Side-chain recognition of a winged helix-turn-helix regulator by a nanobody

The target was a winged helix-turn-helix transcriptional regulator from Elioraea, or possibly one domain of it.

Target sequence: MDVSTLDAQAEAAAALLKSLANPVRLKILCALVEGERSVGALAERAGVRETVVSQHLMRLRAEGLVKNRRVATTVYYAITEGPALGVLEALHEAFCRPEQAPRR

Starting nanobody (VHH) sequence: EVQLVESGGGQVETGGSLRLSCQASGSIDGILLMAWFRQRPGKEREFVATIFIRSGRTTYGSSVKGRFTISRDNAKSTVYLQMNSLKPEDTAVYYCYATTPYGESWGQGTQVTVSS

Computed backbone of the complex, before any changes:
Amino acid sequence: MDVSTLDAQAEAAAALLKSLANPVRLKILCALVEGERSVGALAERAGVRETVVSQHLMRLRAEGLVKNRRVATTVYYAITEGPALGVLEALHEAFCRPEQAPRR
Amino acid sequence: EVQLVESGGGQVETGGSLRLSCQASGSIDGILLMAWFRQRPGKEREFVATIFIRSGRTTYGSSVKGRFTISRDNAKSTVYLQMNSLKPEDTAVYYCYATTPYGESWGQGTQVTVSS
Repeated sequence: MDVSTLDAQAEAAAALLKSLANPVRLKILCALVEGERSVGALAERAGVRETVVSQHLMRLRAEGLVKNRRVATTVYYAITEGPALGVLEALHEAFCRPEQAPRR
Repeated sequence: EVQLVESGGGQVETGGSLRLSCQASGSIDGILLMAWFRQRPGKEREFVATIFIRSGRTTYGSSVKGRFTISRDNAKSTVYLQMNSLKPEDTAVYYCYATTPYGESWGQGTQVTVSS
């Protein structure tokens, strides 16, 4: 194993974990695990103003954890494909899913 | 606290090149990444490029990939944006950005104008 490759992988993993260590960013990411969302939808789900969501999204974009696309006047965000998605899915399953309703 | 100061903006013809610099000062040991965003006239800020400070790993926005290069100095306190093959649509205020575990900082911005 190349030591420089291990160091780069560890840096990427550490950056992800540090980004997740913010409750508002975690709420945003949990919502995005469920699907693509607009800034307004994320603000509603996270219980904060859109400007706060936008600031967190710029950080997540710089970190490479989210991507965006514009449809007319609306910007939508989605989680970037890659190894981070598996971690986010595990966190969503453990902490972000509503209690399952009984079948029937 | 981290302070960021951009320089290198200016006017250039289509097809030309510019190099932006961003110097970080203050509590720089905690910087995880530095990045460039830009705000085109009438538009919201958009991502341009990131460099992760320790590893040197870089990522780019799709509109600048292949034309712009982000890099850093040996002391890891200054980050550069080399902008080649400039187009009128690259006209914007360019902002330096840095993150730490505790927050982020923005520079004041530097104007880049690309004339046709």

The site was mostly helical, running from Asp7 to Lys18 and from Met58 to Glu63 of the target, with Arg70 and Val75 on strands. The nanobody began with its framework against Met58, Arg61, Ala62 and Arg70, CDR1 against Lys18, Ala62 and Glu63, CDR2 against Glu11, Ala62 and Glu63, and CDR3 mainly against Arg59.

All structures and outcomes here were computed, and none was measured experimentally. Each trial mutated the parent sequence, meaning the best nanobody up to that point. Numbering is sequential along each chain and follows no antibody scheme.

Trial 1. Incorporating Leu32Phe, Ser55Tyr and Thr100Ile was predicted to reduce affinity greatly. In the parent, Leu32 of CDR1 rested on target Lys18, Ser55 of CDR2 hydrogen-bonded to target Glu11, and Thr100 of CDR3 made a backbone hydrogen bond with target Arg59. The variant could not be placed reliably. A bulky tyrosine may have fitted poorly where serine approached the glutamate, although any of the three mutations could have been responsible.

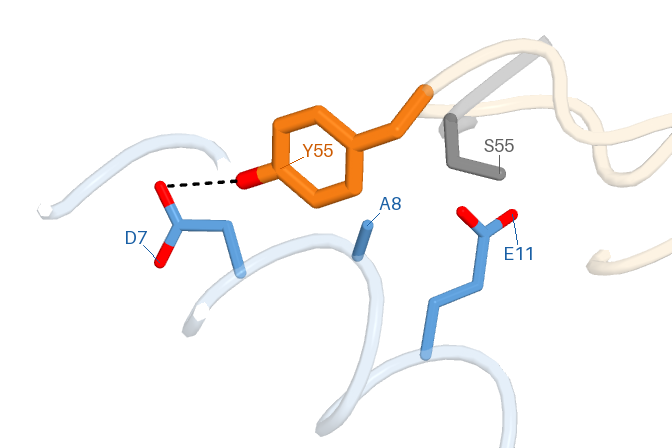
Ser55Tyr beside target Asp7, Ala8 and Glu11, with the old side chain gray, the new one orange and target residues blue. Throughout, dashed lines are the polar contacts of just the one model drawn; some don't hold up in repeat predictions, and the text doesn't count them.

Trial 2. Per the model, Leu33Ser, Thr100Glu and Pro101Gly together probably impaired recognition of the target. Leu33 of CDR1 had lain against target Ala62 and Glu63, and Pro101 of CDR3 against Lys18. No dependable binding geometry emerged. Serine and glycine offer less nonpolar surface, and glycine loosens a loop, costs that may have outweighed any attraction between the new glutamate and target Arg59.

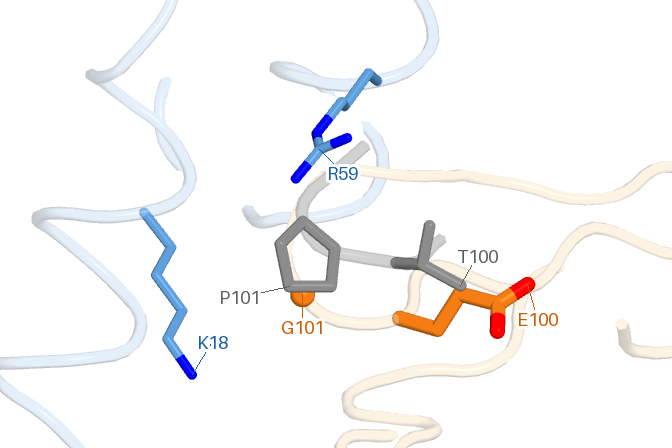
Pro101Gly and Thr100Glu with target Lys18 and Arg59.

Trial 3. Against the target, the Met34Val variant was predicted to perform better than the parent sequence. Neither side chain at this CDR1 position touched the target consistently, so contacts did not explain the gain. The position usually faces the nanobody core, where a compact valine might have adjusted the support for the loop. Met34Val was carried forward.

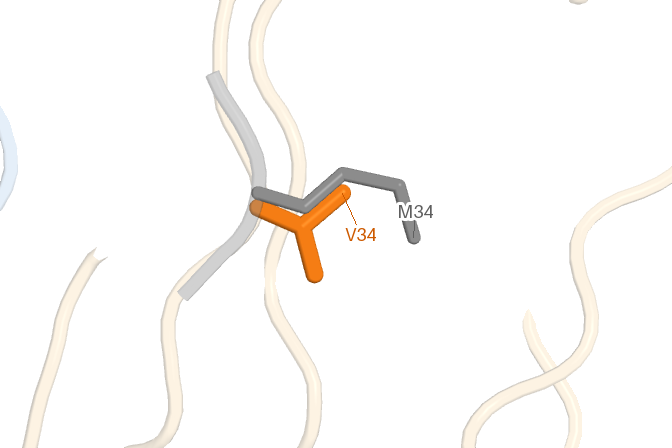
Met34Val, with no target residue near enough to be drawn.

Trial 4. Incorporating Leu33Phe, Phe52Asn and Thr99Asn was predicted to lower affinity sharply. Leu33 and the CDR2 residue Phe52 had both pressed against target Glu63, while Thr99 of CDR3 lay along Arg59. The variant's position on the target was uncertain. Charged residues also have aliphatic stems, and the polar asparagines may have covered these poorly, while phenylalanine may have crowded the space that leucine had filled.

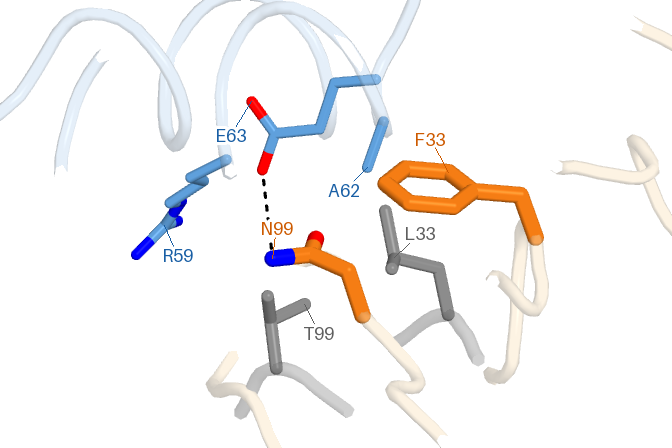
Leu33Phe and Thr99Asn with target Arg59, Ala62 and Glu63.

Trial 5. Per the model, Leu32Thr, Leu33Ile, Thr99Ala and Gly103Pro probably weakened recognition severely. In this parent, Leu32 only grazed target Lys18, and Gly103 of CDR3 only grazed Arg59. The firmer contacts at stake were Leu33 on Ala62 and Glu63, and Thr99 on Arg59. No convincing complex was obtained. Altered branching at position 33, lost bulk at 99 and a proline constraint on CDR3 were all plausible causes.

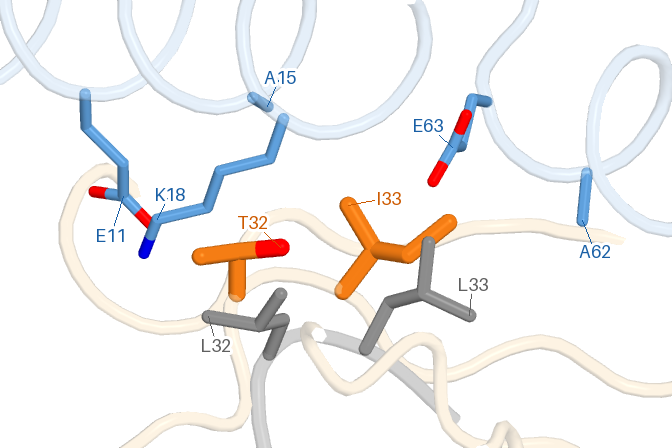
Leu33Ile and Leu32Thr with target Glu11, Ala15, Lys18, Ala62 and Glu63.

Trial 6. Against the target, the variant bearing Leu32Tyr, Phe52Tyr and Ser55Tyr was predicted to perform far worse than the parent sequence. Tyrosines replaced the residues facing target Lys18, Glu63 and Glu11, respectively, and the model found no trustworthy arrangement. Ser55Tyr had now appeared in two losing variants, which fitted a need for a small residue beside Glu11 without establishing it.

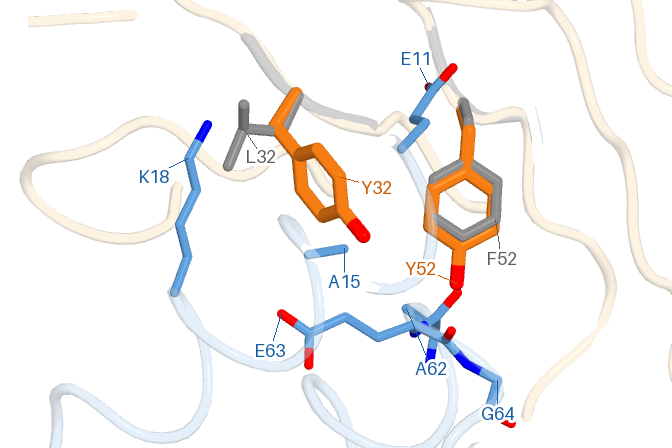
Phe52Tyr and Leu32Tyr, laid onto the parent's pose, with target Glu11, Ala15, Lys18 and Ala62 to Gly64.

Trial 7. Incorporating Leu32Gln alone was predicted to reduce affinity substantially. Leucine had made only marginal contact with target Lys18, yet the glutamine variant had no well-defined placement. So light a contact did not account for so large a loss. An effect on the shape of CDR1 was possible.

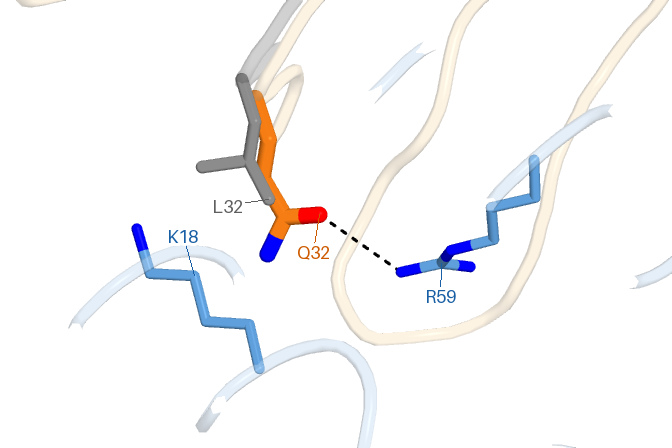
Leu32Gln with target Lys18 and Arg59.

Trial 8. Per the model, Phe52Tyr, Ser55Asn and Tyr97Arg probably impaired recognition greatly. Besides changing the CDR2 residues at target Glu63 and Glu11, this trial removed a CDR3 ring that had rested on Arg59 and Ala62. The variant did not dock convincingly. An arginine at position 97 would have brought positive charge close to target Arg59, a reasonable but unisolated source of the loss.

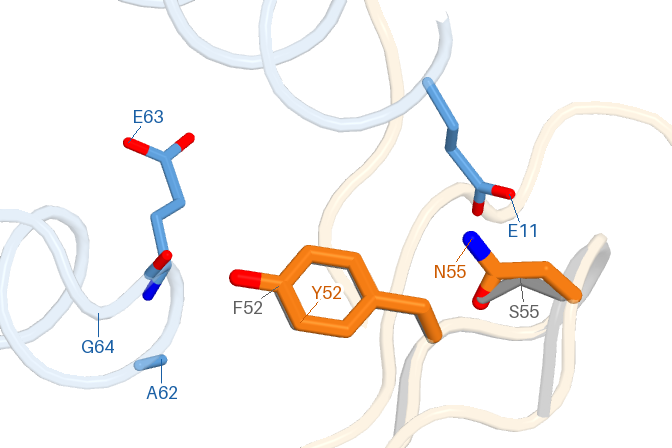
Phe52Tyr and Ser55Asn, laid onto the parent's pose, with target Glu11, Ala62, Glu63 and Gly64.

Trial 9. Against the target, the Glu104Arg variant was predicted to perform much worse than the parent sequence. Glu104 of CDR3 had formed a salt bridge with target Arg59 in the starting design, although it only brushed that residue in this parent. With arginine, the binding geometry was unresolved. The charge reversal may have turned a weak attraction into repulsion.

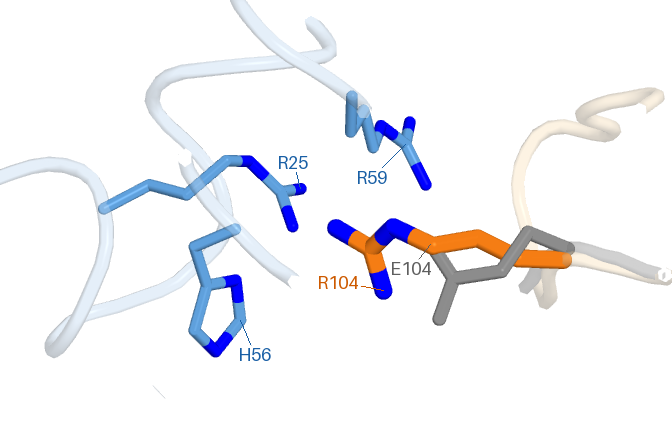
Glu104Arg, laid onto the parent's pose, with target Arg25, His56 and Arg59.

Trial 10. Incorporating Glu104Val was predicted to reduce affinity. The glutamate's light contact with target Arg59 again gave way to an uncertain placement. The loss was smaller than with arginine, as would be expected if valine gave up an attraction without adding a like charge.

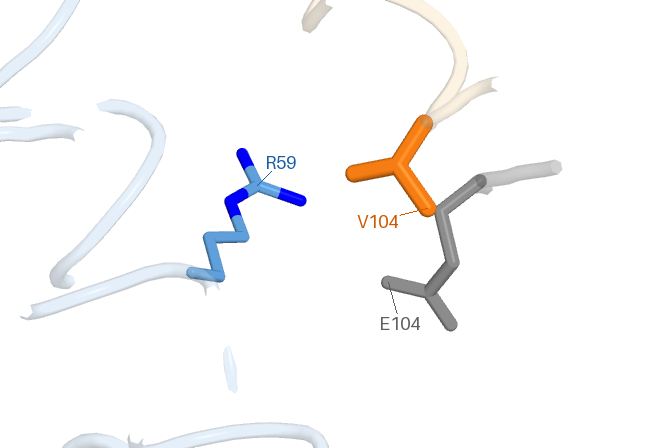
Glu104Val with target Arg59.

Trial 11. Per the model, Leu32Tyr, Tyr97Arg, Thr100Val and Glu104Ile probably damaged recognition badly. Leu32 had been at the fringe of target Lys18, and Thr100 and Glu104 at the fringe of Arg59, leaving Tyr97 as the only firmly engaged residue of the four. No reliable complex resulted. Adding a cation while removing an anion near Arg59 was probably unfavorable, though the individual effects could not be separated.

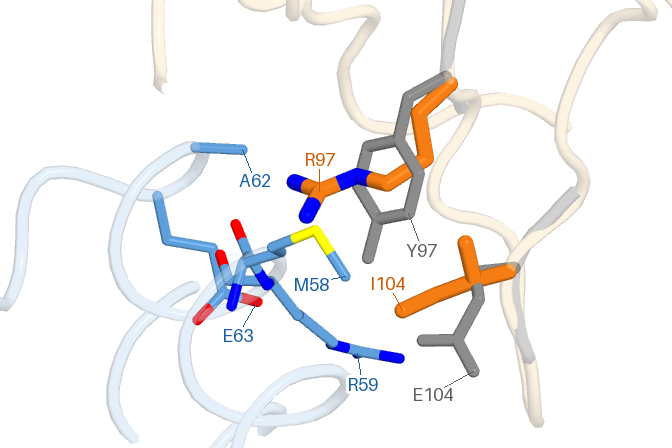
Tyr97Arg and Glu104Ile, laid onto the parent's pose, with target Met58, Arg59, Ala62 and Glu63.

Trial 12. Against the target, the variant combining Leu32Gln, Arg54Ser, Thr99Val and Glu104Val was predicted to perform better than the parent sequence. Contacts changed little. Gln32 brushed target Arg59 as well as Lys18, Ser54 of CDR2 stayed loosely near Glu11, Val99 lay on Arg59 as threonine had, and Val104 grazed it. Valine resembles threonine in shape but has a methyl in place of the hydroxyl, which may have suited the arginine stem.

Leu32Gln and Glu104Val had each been unfavorable alone on this same parent, so the gain presumably depended on Arg54Ser, Thr99Val or an interplay among the mutations. All four were carried forward.

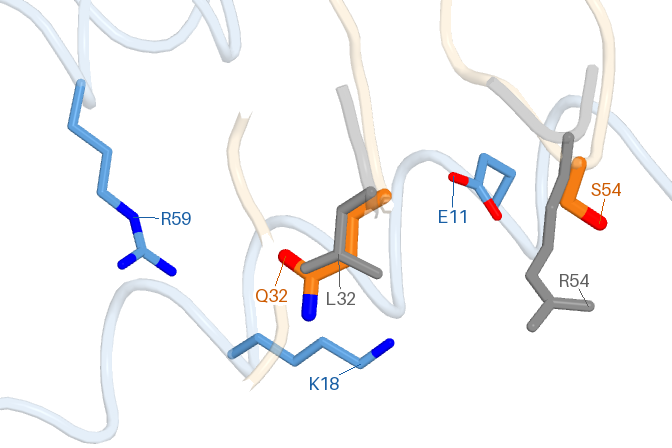
Arg54Ser and Leu32Gln with target Glu11, Lys18 and Arg59.

Trial 13. Incorporating Arg57Ser was predicted to leave affinity essentially unaltered. Arg57 of CDR2 had only skimmed target Ala12, and serine made no lasting contact. The long, charged side chain apparently contributed little beside this alanine-rich helix. The parent sequence was retained.

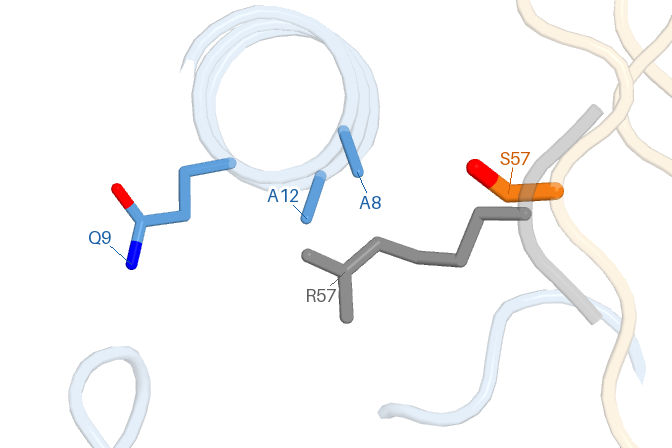
Arg57Ser with target Ala8, Gln9 and Ala12.

Trial 14. Per the model, the CDR2 mutations Ile53Lys, Arg57Phe and Thr58Ala probably enhanced recognition of the target. Phe57 settled onto target Ala8, where arginine had merely skimmed Ala12. Lys53 came lightly into contact with Glu11, which isoleucine had not steadily reached, and position 58 remained clear of the target. The unchanged Ser54 also gained a backbone hydrogen bond with Glu11.

A flat ring can cover the helix surface that a small alanine leaves exposed, and lysine complements glutamate in charge. Either might have helped, but neither was tested alone. All three mutations were carried forward.

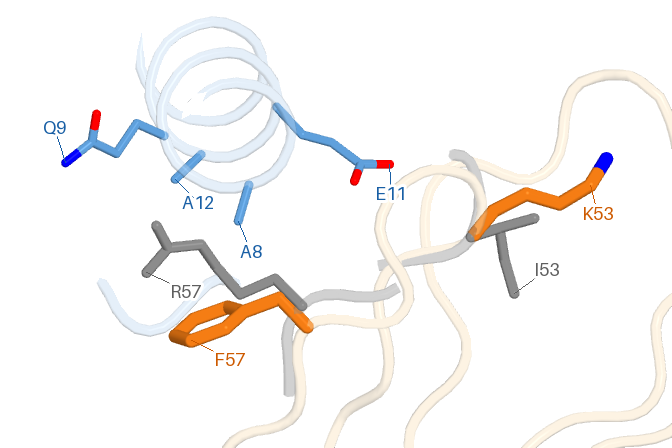
Arg57Phe and Ile53Lys with target Ala8, Gln9, Glu11 and Ala12.

Trial 15. Against the target, the Tyr97Phe variant was predicted to perform far worse than the parent sequence. In this parent, Tyr97 lay against target Arg59 and Ala62 and hydrogen-bonded to the Arg59 backbone. Phenylalanine kept the ring and lacked only the hydroxyl, yet the variant could not be positioned with confidence. This implicated the hydrogen bond as an anchor, and agreed with the losses in both variants containing Tyr97Arg.

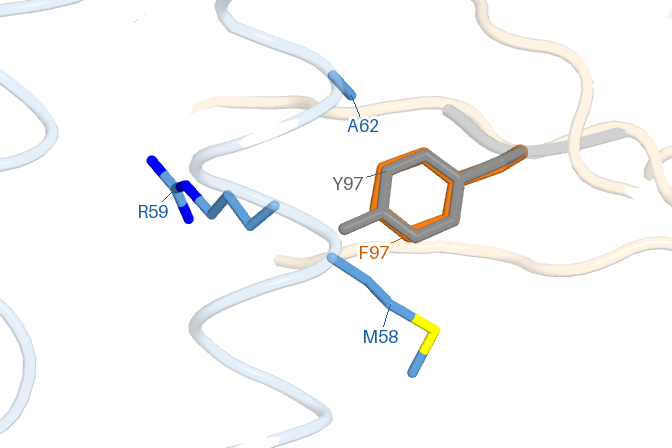
Tyr97Phe, laid onto the parent's pose, with target Met58, Arg59 and Ala62.

Trial 16. Incorporating Ala35Pro, Ser54Gly and Phe57Lys was predicted to reduce affinity greatly. Ala35 of CDR1 had sat at the edge of target Ala62, Ser54 had bonded through its backbone to Glu11, and Phe57 had covered Ala8. No credible arrangement was found. Proline may have distorted the strand at the end of CDR1, glycine may have loosened CDR2, and lysine offered no ring to lay on the helix.

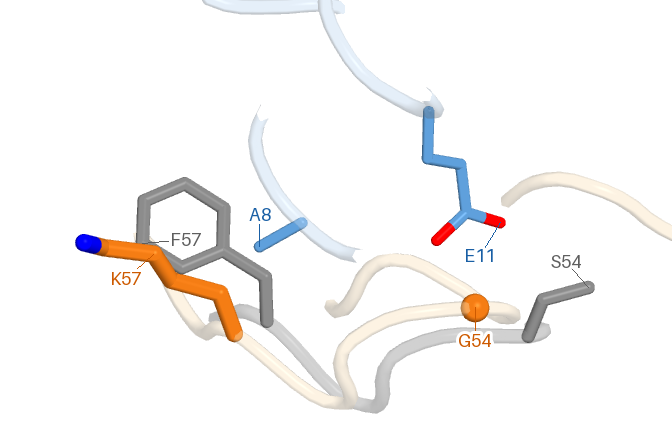
Ser54Gly and Phe57Lys, laid onto the parent's pose, with target Ala8 and Glu11.

Trial 17. Per the model, Gln32Trp, Ala35Phe, Thr50Met and Lys53Arg probably impaired recognition severely. Gln32 had lightly touched target Glu11, Lys18 and Arg59, and Lys53 had lightly touched Glu11. Ala35 and the CDR2 residue Thr50 adjoined target Ala62, with Thr50 hydrogen-bonding to its backbone. The variant's placement was unreliable. Every mutation added bulk, and methionine removed a hydroxyl, so crowding and a lost hydrogen bond around Ala62 were reasonable suspects.

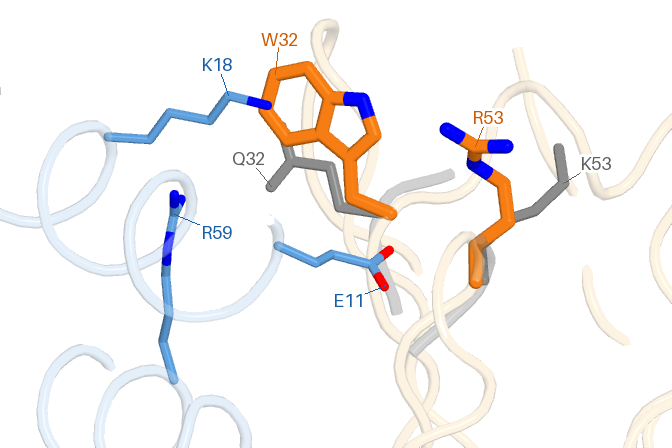
Gln32Trp and Lys53Arg, laid onto the parent's pose, with target Glu11, Lys18 and Arg59.

Trial 18. Against the target, the Ser54Thr variant was predicted to perform on par with the parent sequence. Threonine preserved the hydrogen bond with target Glu11. That bond came from the nanobody backbone, which probably explained why an extra methyl group mattered little. The parent sequence was retained.

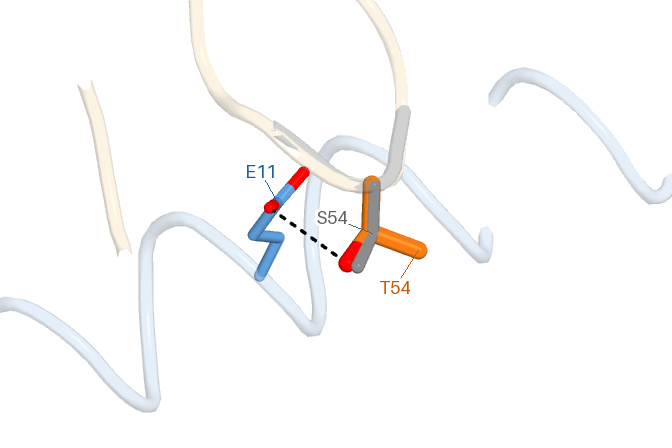
Ser54Thr with target Glu11.

The best design overall came from trial 14 and carried Leu32Gln, Met34Val, Ile53Lys, Arg54Ser, Arg57Phe, Thr58Ala, Thr99Val and Glu104Val. It was predicted to bind far better than the starting nanobody, with moderate confidence in the modelled interface.

Final sequence: EVQLVESGGGQVETGGSLRLSCQASGSIDGIQLVAWFRQRPGKEREFVATIFKSSGFATYGSSVKGRFTISRDNAKSTVYLQMNSLKPEDTAVYYCYAVTPYGVSWGQGTQVTVSS

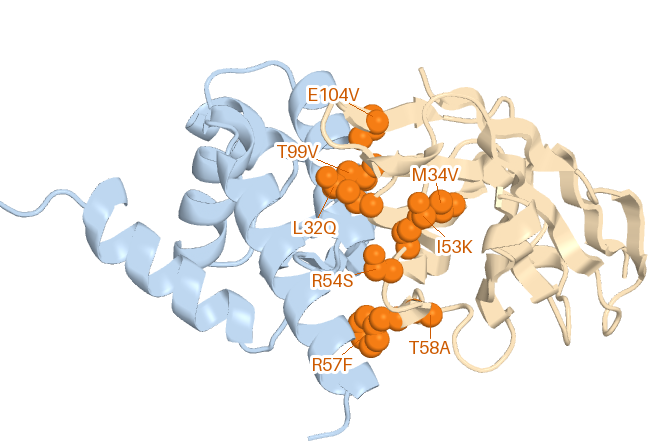
The whole final complex, with the target pale blue, the nanobody pale orange and side chains that differ from the start as orange spheres.

The predictions favored a close, largely nonpolar fit over the target helix from Met58 to Glu63, secured by hydrogen bonds to its backbone. The clearest requirement was tyrosine at nanobody position 97, with its ring on Arg59 and Ala62 and its hydroxyl available for bonding. Thr50 bonded to the Ala62 backbone, Val99 lay along Arg59, and Leu33 and Phe52 covered Glu63. Framework residues Phe37, Phe47 and Trp106 covered Met58, Arg61 and Ala62, and Glu44 formed a salt bridge with Arg70, although no trial tested these four.

At the target's first helix, the predictions favored small polar residues, serine or threonine at nanobody position 54 and serine at 55, hydrogen-bonding to Glu11. The best design also had Lys53 near that glutamate and an aromatic ring at 57 on Ala8, changes supported only in combination. Away from the interface, valine was preferred to methionine at 34.

The predictions disfavored removing the Tyr97 hydroxyl and placing positive charge near target Arg59. Less directly, they disfavored bulk at nanobody positions 35, 50 and 55, replacement of Leu33 or Phe52, and new prolines at 35 or 103. Gln32 and Val104 were accommodated only alongside Ser54 and Val99, so the predictions favored keeping those four together.